The target is UPF0260 protein FM019_17805 from Alteromonadales.

Target sequence: MATDDKFWESKTLEQMTRKEWESVCDGCAKCCLHKFIDEDADENDNPGFEELHYTNIVCNLLNTKTCSCTQYAKRSELVPDCVTLTKANLDNIDYMPPSCSYRRLREGRGLPSWHPLLNKGKKSSMHKVGMSVRGKTVFDKDVDLEQFEDYIALWPLQDLD

Starting minibinder sequence: QEFNFEELLQRLVKKFYERRPELQRENPKVRKILSIMSERQMIRLMKVLLRKKIRKAKEEGKSEVDIEAVLKRLAKILERMAEQQ

Structure prediction before any mutation:
């Protein structure tokens, strides 16, 4: 009986309420990492995460201990290239890393065992298994973005369960 | 100067694979990161480095690209990736 309360198993992303939608975000903050599209990406292929070079360079608005944006309400204004995933722009889900909980649910992969919804709302399991940006980043204000190749990272692409 | 990107890439890839066993033997960090990195990811990284090297060579008026310098840079980046892992 209580198992039917798991909205992420019975609803599509489009069917979720605002509160349900927001609770799917694991708070990993990988979306705050600087990334760039490969210069010769083939437009005929899906340009998802495989066509991106993720870095360990993070937006300087991010609190790297809490993995939360310090200017969340103004993030689109302050960082025009910041992409906030919404129900209206779900095509952007293909640019999310494989571990993104929105992407996992869209692909029918369920929530990972470390997800806060499966851990009494706590992010500690996520941080402990290394699925957030915590402790792994440098701020964009502290680096030369033209030398991004020195910061290319593979760990953002990991999808652990 | 005019550089043939595809020819240079083929030379870089060939030299990398010829050197890969020695790189992995000499450097545990390179061995670690290469064990989880796909061939597609490796080639894309090589393209990034090669494009930058070509751009720098053009700016300096050089007629050739130092492929060995690109390989040394690649190995250094692979070590850094392993340290982040």
């Amino acid at each position: 009986m209580a198992t039917d309360d798991k909205f992420w198993e019975s609803k599509t992303l489009e069917q979720m309420t605002r509160k349900e939608w927001e609770s799917v975000c694991d708070g990993c903050a990988k979306c705050c990492l600087h990334k760039f599209i490969d210069e010769d990406a083939d437009e005929n292929d899906n340009p998802g995460f495989e066509e991106l070079h993720y870095t360990n360079i993070v937006c300087n608005l991010l609190n790297t201990k809490t993995c939360s944006c310090t200017q969340y309400a103004k993030r689109s204004e302050l960082v025009p290239d910041c992409v906030t995933l919404t129900k209206a722009n779900l095509d952007n889900i293909d640019y999310m890393p494989p571990s993104c909980s929105y992407r996992r649910l869209r692909e029918g992969r369920g929530l990972p065992s470390w997800h806060p919804l499966l851990n009494k709302g706590k992010k500690s399991s996520m941080h402990k298994v290394g699925m957030s940006v915590r402790g792994k980043t440098v701020f964009d204000k502290d680096v030369d973005l033209e030398q991004f190749e020195d910061y290319i990272a593979l760990w953002p692409l990991q999808d652990l369960d | 100067q005019e550089f043939n990107f595809e020819e240079l890439l083929q030379r870089l890839v060939k030299k990398f694979y010829e050197r890969r066993p020695e790189l992995q033997r000499e450097n545990p960090k390179v061995r670690k990161i290469l064990s989880i990195m796909s061939e597609r990811q490796m080639i894309r990284l090589m393209k990034v480095l090669l494009r930058k090297k070509i751009r720098k060579a053009k700016e300096e008026g050089k007629s050739e690209v130092d492929i060995e310098a690109v390989l040394k840079r690649l190995a250094k980046i692979l070590e850094r990736m392993a340290e982040q892992q």

All structures and outcomes here are computed rather than measured, with each effect judged by comparing predicted interfaces.

## Trial 1

Q: Binder Val48 rests against target His53 and Phe148, Arg51 pairs with the target's acidic Asp38, Glu39 and Asp40, and Gln84 makes only glancing contact. What does V48A+R51N+Q84I do?

A: The modelled interaction gets much weaker. The binder shifts, and all three new side chains merely graze the target. Losing both nonpolar bulk and positive charge is the likely cause.

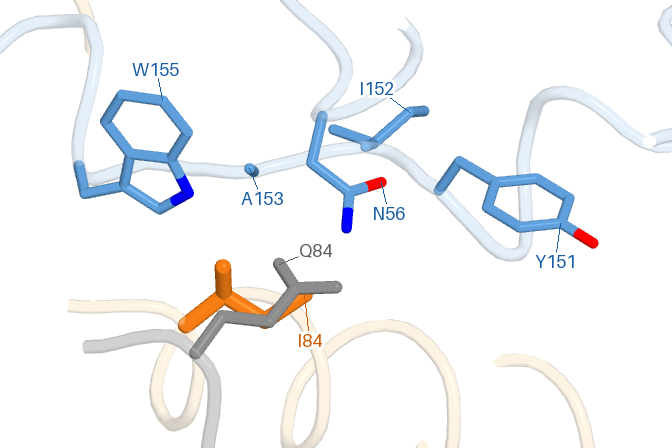
Q84I near target Asn56, Ile152 and Trp155, with the old side chain gray, the new one orange and target residues blue. Throughout, dashed lines are the polar contacts of just the one model drawn; the text follows the consensus of the predictions, so the two can differ.

## Trial 2

Q: Binder Met37 touches target Leu154, while Arg44, Arg51 and Arg73 form salt bridges to target carboxylates. How does M37R+R44L+R51E+R73Y fare?

A: It comes out far behind in the prediction, with no reliable placement on the target. Stripping positive charge from positions facing acidic residues probably contributes.

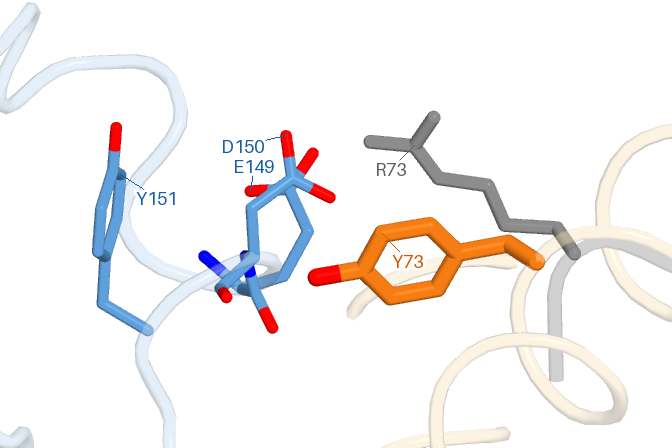
R73Y overlaid on the earlier pose, beside target Glu149, Asp150 and Tyr151.

## Trial 3

Q: V48I+R51E+Q84M+Q85N revisits the positions of trial 1 and adds binder Gln85, which contacts target Trp155 and Gln158. What follows?

A: Predicted binding is weaker. Ile48 now meets target Phe36 and Asp38, Met84 lies against target Asn56, Tyr151 and Ala153, and Asn85 hydrogen-bonds to the target's Trp155 backbone. Glu51 sits near target Asp38 and Asp40, where repulsion may outweigh these contacts.

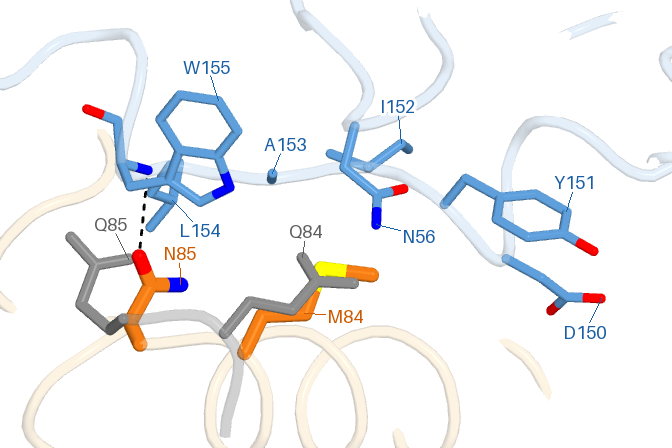
Q84M+Q85N near target Asn56, Tyr151, Ala153 and Trp155.

## Trial 4

Q: Binder Met37 contacts target Leu154, Leu49 and Arg73 meet target Glu149, and Arg51 faces the target's Asp38–Asp40 loop. What is expected of M37K+L49F+R51Y+R73K?

A: This is a far poorer predicted binder, without a dependable pose. One plausible factor is that tyrosine cannot replace arginine's salt bridges.

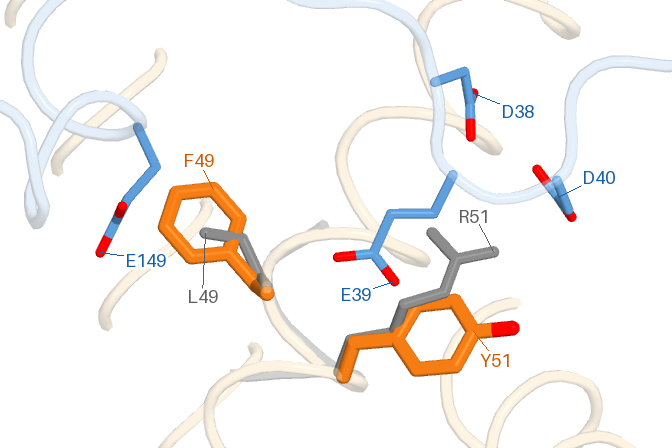
R51Y+L49F overlaid on the earlier pose, with target Asp38, Glu39, Asp40 and Glu149.

## Trial 5

Q: Binder Val48 and Leu49 cover target His53, Phe148 and Glu149, near Arg51 and its acidic partners. How does V48Y+L49Y+R51A compare?

A: It is predicted to be highly damaging, leaving the complex uncertain. The tyrosines may crowd the interface, and alanine offers the acidic loop no charge.

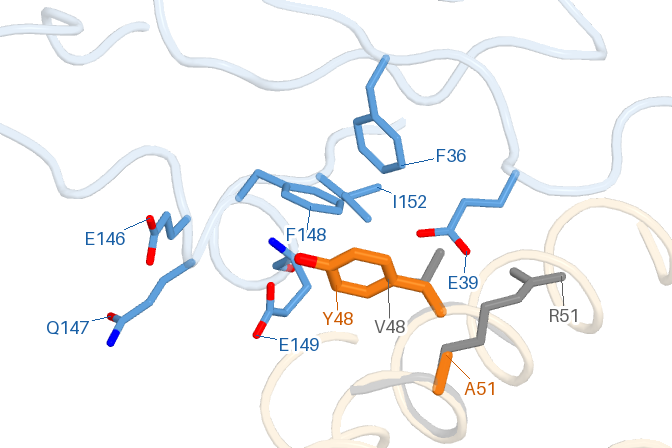
V48Y+R51A overlaid on the earlier pose, near target Phe36, Glu39 and Phe148.

## Trial 6

Q: Binder Ile33 touches target Leu154, Lys47 and Arg51 both pair with target Asp40, and Gln84 skims the surface. What comes of I33M+K47N+R51Y+Q84L?

A: Predicted binding is far weaker, and no trustworthy arrangement emerges. Neutralizing both partners of target Asp40 is a likely contributor.

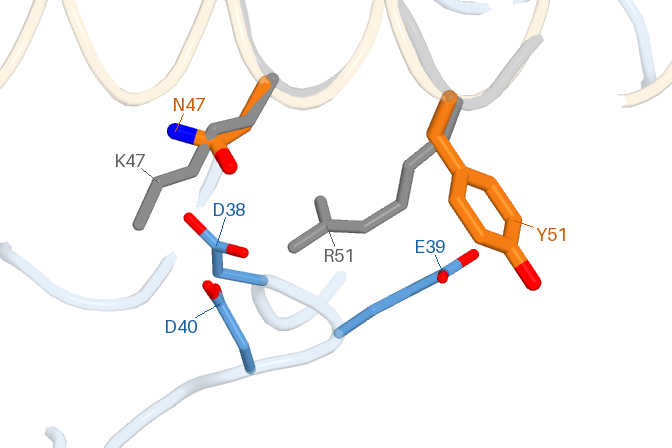
R51Y+K47N overlaid on the earlier pose, facing target Asp38, Glu39 and Asp40.

## Trial 7

Q: Binder Arg73 bridges target Glu149 and Asp150, Gln84 brushes the target, and Lys15 and Arg55 make no lasting contact. What does K15M+R55K+R73K+Q84L do?

A: The modelled interaction gets stronger, and this variant replaces the start as the working design. Lys73 keeps the salt bridge to target Asp150, Leu84 still only brushes the surface, and Met15 and Lys55 remain unengaged. These contacts do not explain the gain.

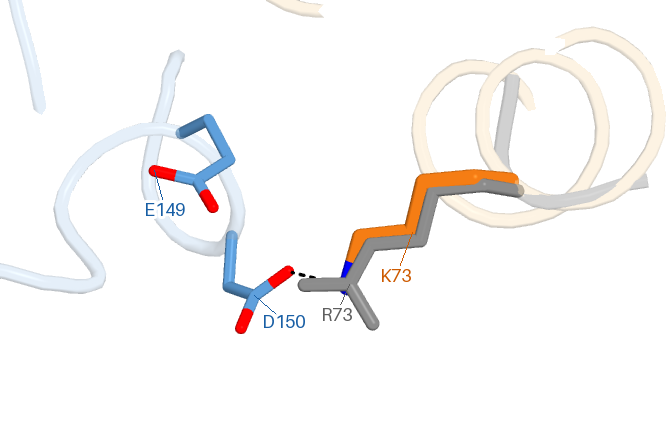
R73K beside target Glu149 and Asp150.

## Trial 8

Q: Binder Ile33 contacts target Leu154, Leu45 grazes target His53 and Ile152, Ile77 meets target Glu149, and Arg80 pairs with target Asp150. How does I33E+L45H+I77V+R80A fare?

A: It falls far behind in the prediction and cannot be placed with confidence. Making nonpolar positions polar while removing a salt bridge could account for this.

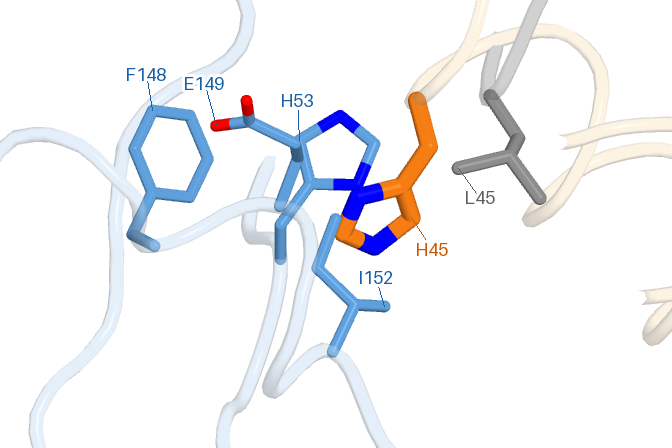
L45H overlaid on the earlier pose, near target His53, Phe148 and Ile152.

## Trial 9

Q: Binder Lys52 hydrogen-bonds to the target's Glu146 backbone, touches its Phe148 and pairs with its Glu149. Binder Ile77 also meets Glu149, while Val65 has no stable contact. What about K52Q+V65I+I77V?

A: The mutations are predicted to be tolerated, with little change, and are not carried forward. Gln52 keeps the packing and backbone bond and now hydrogen-bonds to target Glu149. Binder Lys56 picks up a salt bridge to that glutamate, perhaps compensating for the lost charge.

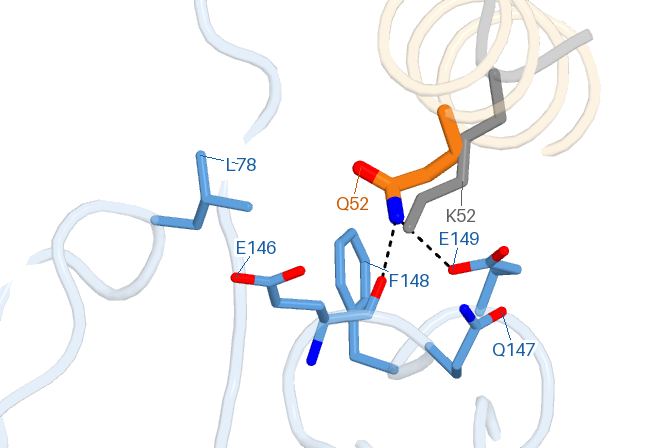
K52Q with target Glu146, Phe148 and Glu149.

## Trial 10

Q: Binder Ile36, Arg40, Arg51 and Gln85 contact target Leu154, Glu51, Asp40 and Trp155, respectively. What is the effect of I36L+R40K+R51K+Q85E?

A: The result is a poorer predicted binder. Both lysines retain the salt bridges and Glu85 still holds target Trp155, but Leu36 hardly reaches target Leu154. Looser packing, or extra negative charge near an acidic surface, may be responsible.

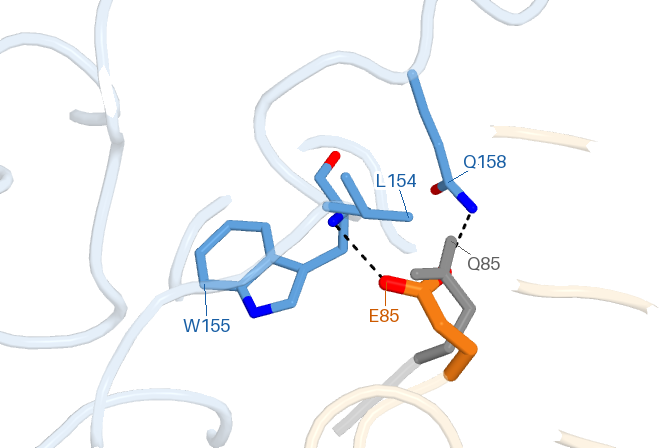
Q85E near target Leu154, Trp155 and Gln158.

## Trial 11

Q: Binder Lys52 and Ile77 meet target Glu149, whereas Ser38 and Leu50 lack consistent contacts. How does S38T+L50I+K52P+I77V compare?

A: The modelled interaction gets weaker. Pro52 and Val77 only skim target Glu149, and the bond to the target's Glu146 backbone disappears. Since I77V was part of a tolerated set, suspicion falls on proline, which cannot donate hydrogen bonds and tends to disturb helices.

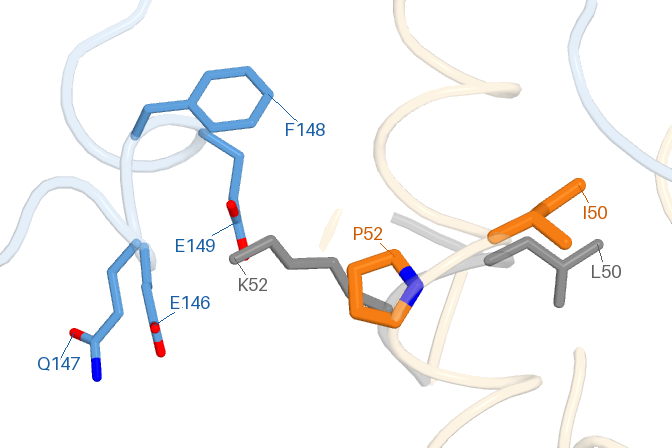
K52P+L50I with target Glu146, Phe148 and Glu149.

## Trial 12

Q: Binder Ile33 and Met81 lie against target Leu154, and Arg44 and Val48 against target His53. What follows from I33M+R44K+V48A+M81E?

A: The set is predicted to be severely damaging, with no convincing pose. Shrinking Val48 and putting a charge in place of Met81 probably erode nonpolar packing.

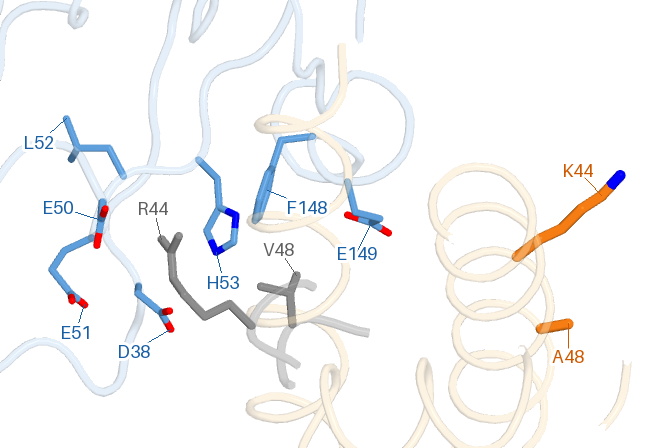
R44K+V48A overlaid on the earlier pose, near target Glu51, His53 and Phe148.

## Trial 13

Q: Binder Lys52 engages target Glu146, Phe148 and Glu149, while Leu50 and Lys56 have no persistent partners. What does L50V+K52Q+K56R do?

A: It comes out ahead in the prediction and becomes the working design. Gln52 behaves as in trial 9, and Arg56 both pairs with target Glu149 and hydrogen-bonds to the target's Glu146 backbone. Arginine's broad charged tip may suit this double role, although no variant tests it alone.

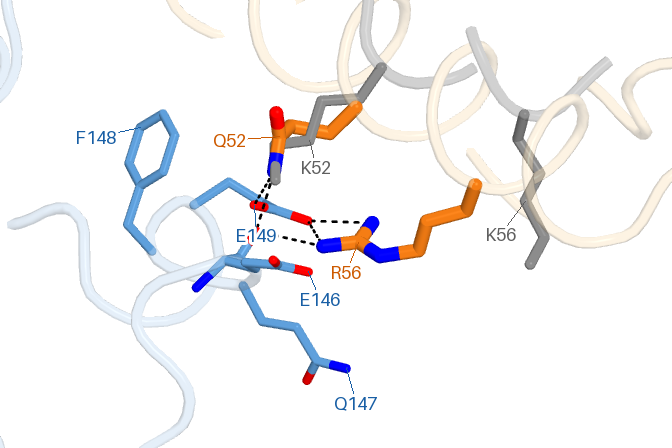
K52Q+K56R beside target Glu146, Phe148 and Glu149.

## Trial 14

Q: Binder Arg44 and Lys47 pair with target Asp38 and Asp40, Arg80 contacts target Asp150 and Tyr151, and Gln85 touches target Trp155. How does R44T+K47R+R80Y+Q85M fare?

A: Predicted binding is much weaker, and the binder moves. Thr44 still touches target His53 and Tyr80 hydrogen-bonds to target Asn56, but Arg47 and Met85 make only faint contact. A loosened hold on the acidic loop is a likely cause.

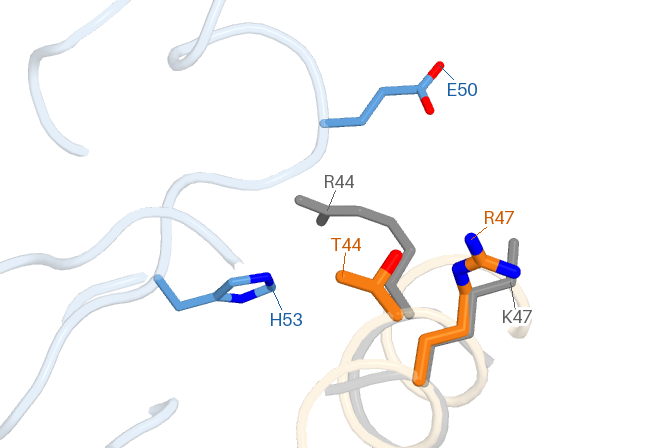
R44T+K47R near target Glu50 and His53, with the old binder overlaid on the new pose.

## Trial 15

Q: Binder Ile33 and Met37 cover target Leu154, Ile77 rests on target Asp150, and Glu59 has no regular partner. What is expected of I33M+M37N+E59K+I77R?

A: The modelled interaction gets far weaker, and its geometry is uncertain. Added positive charge apparently cannot make up for disturbed nonpolar contacts.

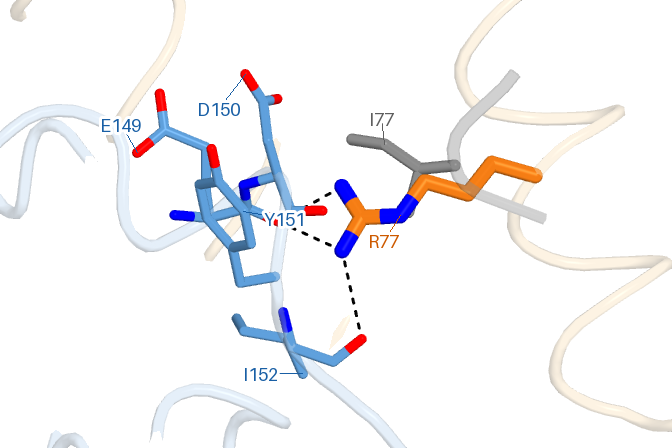
I77R near target Glu149, Asp150, Tyr151 and Ile152.

## Trial 16

Q: Binder Ile33 touches target Leu154, Arg51 bridges target Glu39 and Asp40, and Arg56 holds target Glu146 and Glu149. What comes of I33L+R51Y+R56H?

A: This is a much poorer predicted binder, lacking a reliable pose. Tyrosine and the mostly neutral histidine probably forfeit salt bridges at separate acidic sites.

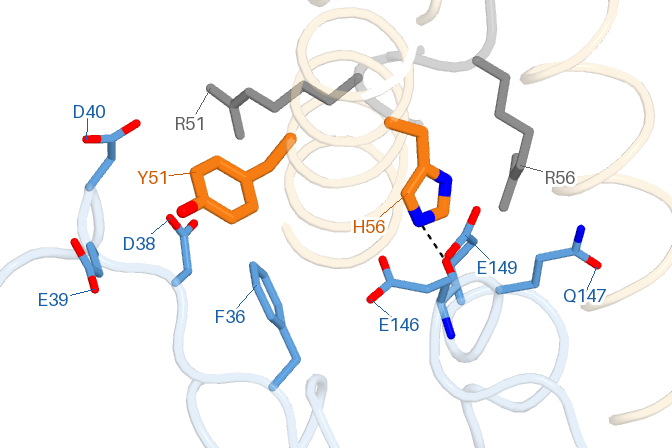
R51Y+R56H with target Glu39, Asp40, Glu146 and Glu149.

## Trial 17

Q: Binder Arg44 pairs with target Asp38, Arg80 bonds to the target's Asp150 backbone, Met81 touches target Leu154, and Glu59 is unengaged. What does R44Q+E59N+R80N+M81L do?

A: It lands far behind in the prediction. Gln44 hydrogen-bonds to target Glu51 and Leu81 meets target Ala153 and Leu154, but Asn80 scarcely reaches the target. Binder Ile33, Ile36 and Lys47 also lose contacts, suggesting that the arginines help seat the wider interface.

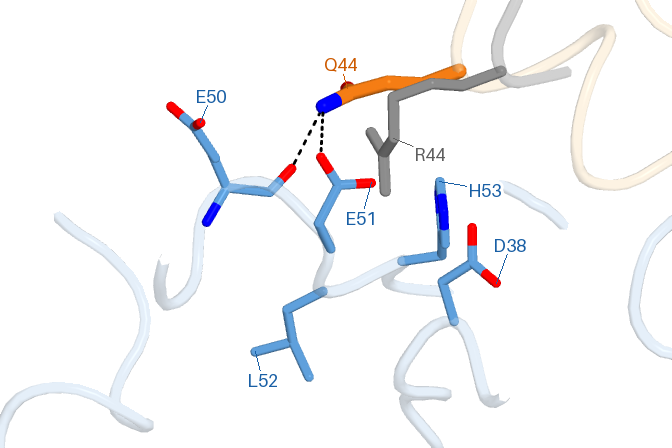
R44Q near target Asp38, Glu51 and His53.

## What the target favors

The best design comes from trial 13. It carries K15M+L50V+K52Q+R55K+K56R+R73K+Q84L and is a far better predicted binder than the start, with a confidently modelled interface.

Final sequence: QEFNFEELLQRLVKMFYERRPELQRENPKVRKILSIMSERQMIRLMKVLVRQKIKRAKEEGKSEVDIEAVLKKLAKILERMAELQ

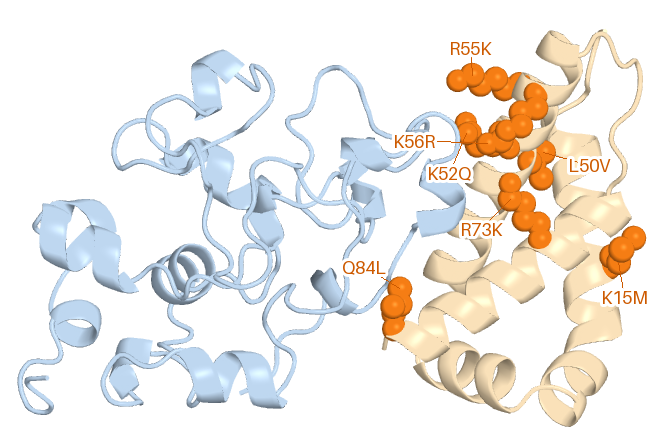
The final complex, with the target pale blue, the binder pale orange and side chains that differ from the start as orange spheres.

Because mutations always came in groups, preferences at single positions are inferences. The predictions favor long, positive side chains facing the target's Asp38–Asp40 loop: binder Arg44, Lys47 and Arg51. Along target Glu146–Tyr151 they favor hydrogen-bond donors and further positive charge, supplied by binder Gln52, Arg56, Lys73 and Arg80. Binder position 52 appears able to give up its charge when position 56 pairs with target Glu149.

The predictions also favor nonpolar side chains of fitting size: binder Ile33, Ile36, Met37 and Met81 around target Leu154, Val48 against target His53 and Phe148, and Leu49 and Ile77 along target Glu149 and Asp150. At the binder's end, Leu84 and Gln85 rest on target Asn56 and Trp155.

They disfavor neutralizing or reversing the charges facing the acidic loop, placing polar or charged residues at the nonpolar contacts, resizing binder Val48, replacing binder Arg80 with a neutral residue, and putting proline at binder position 52.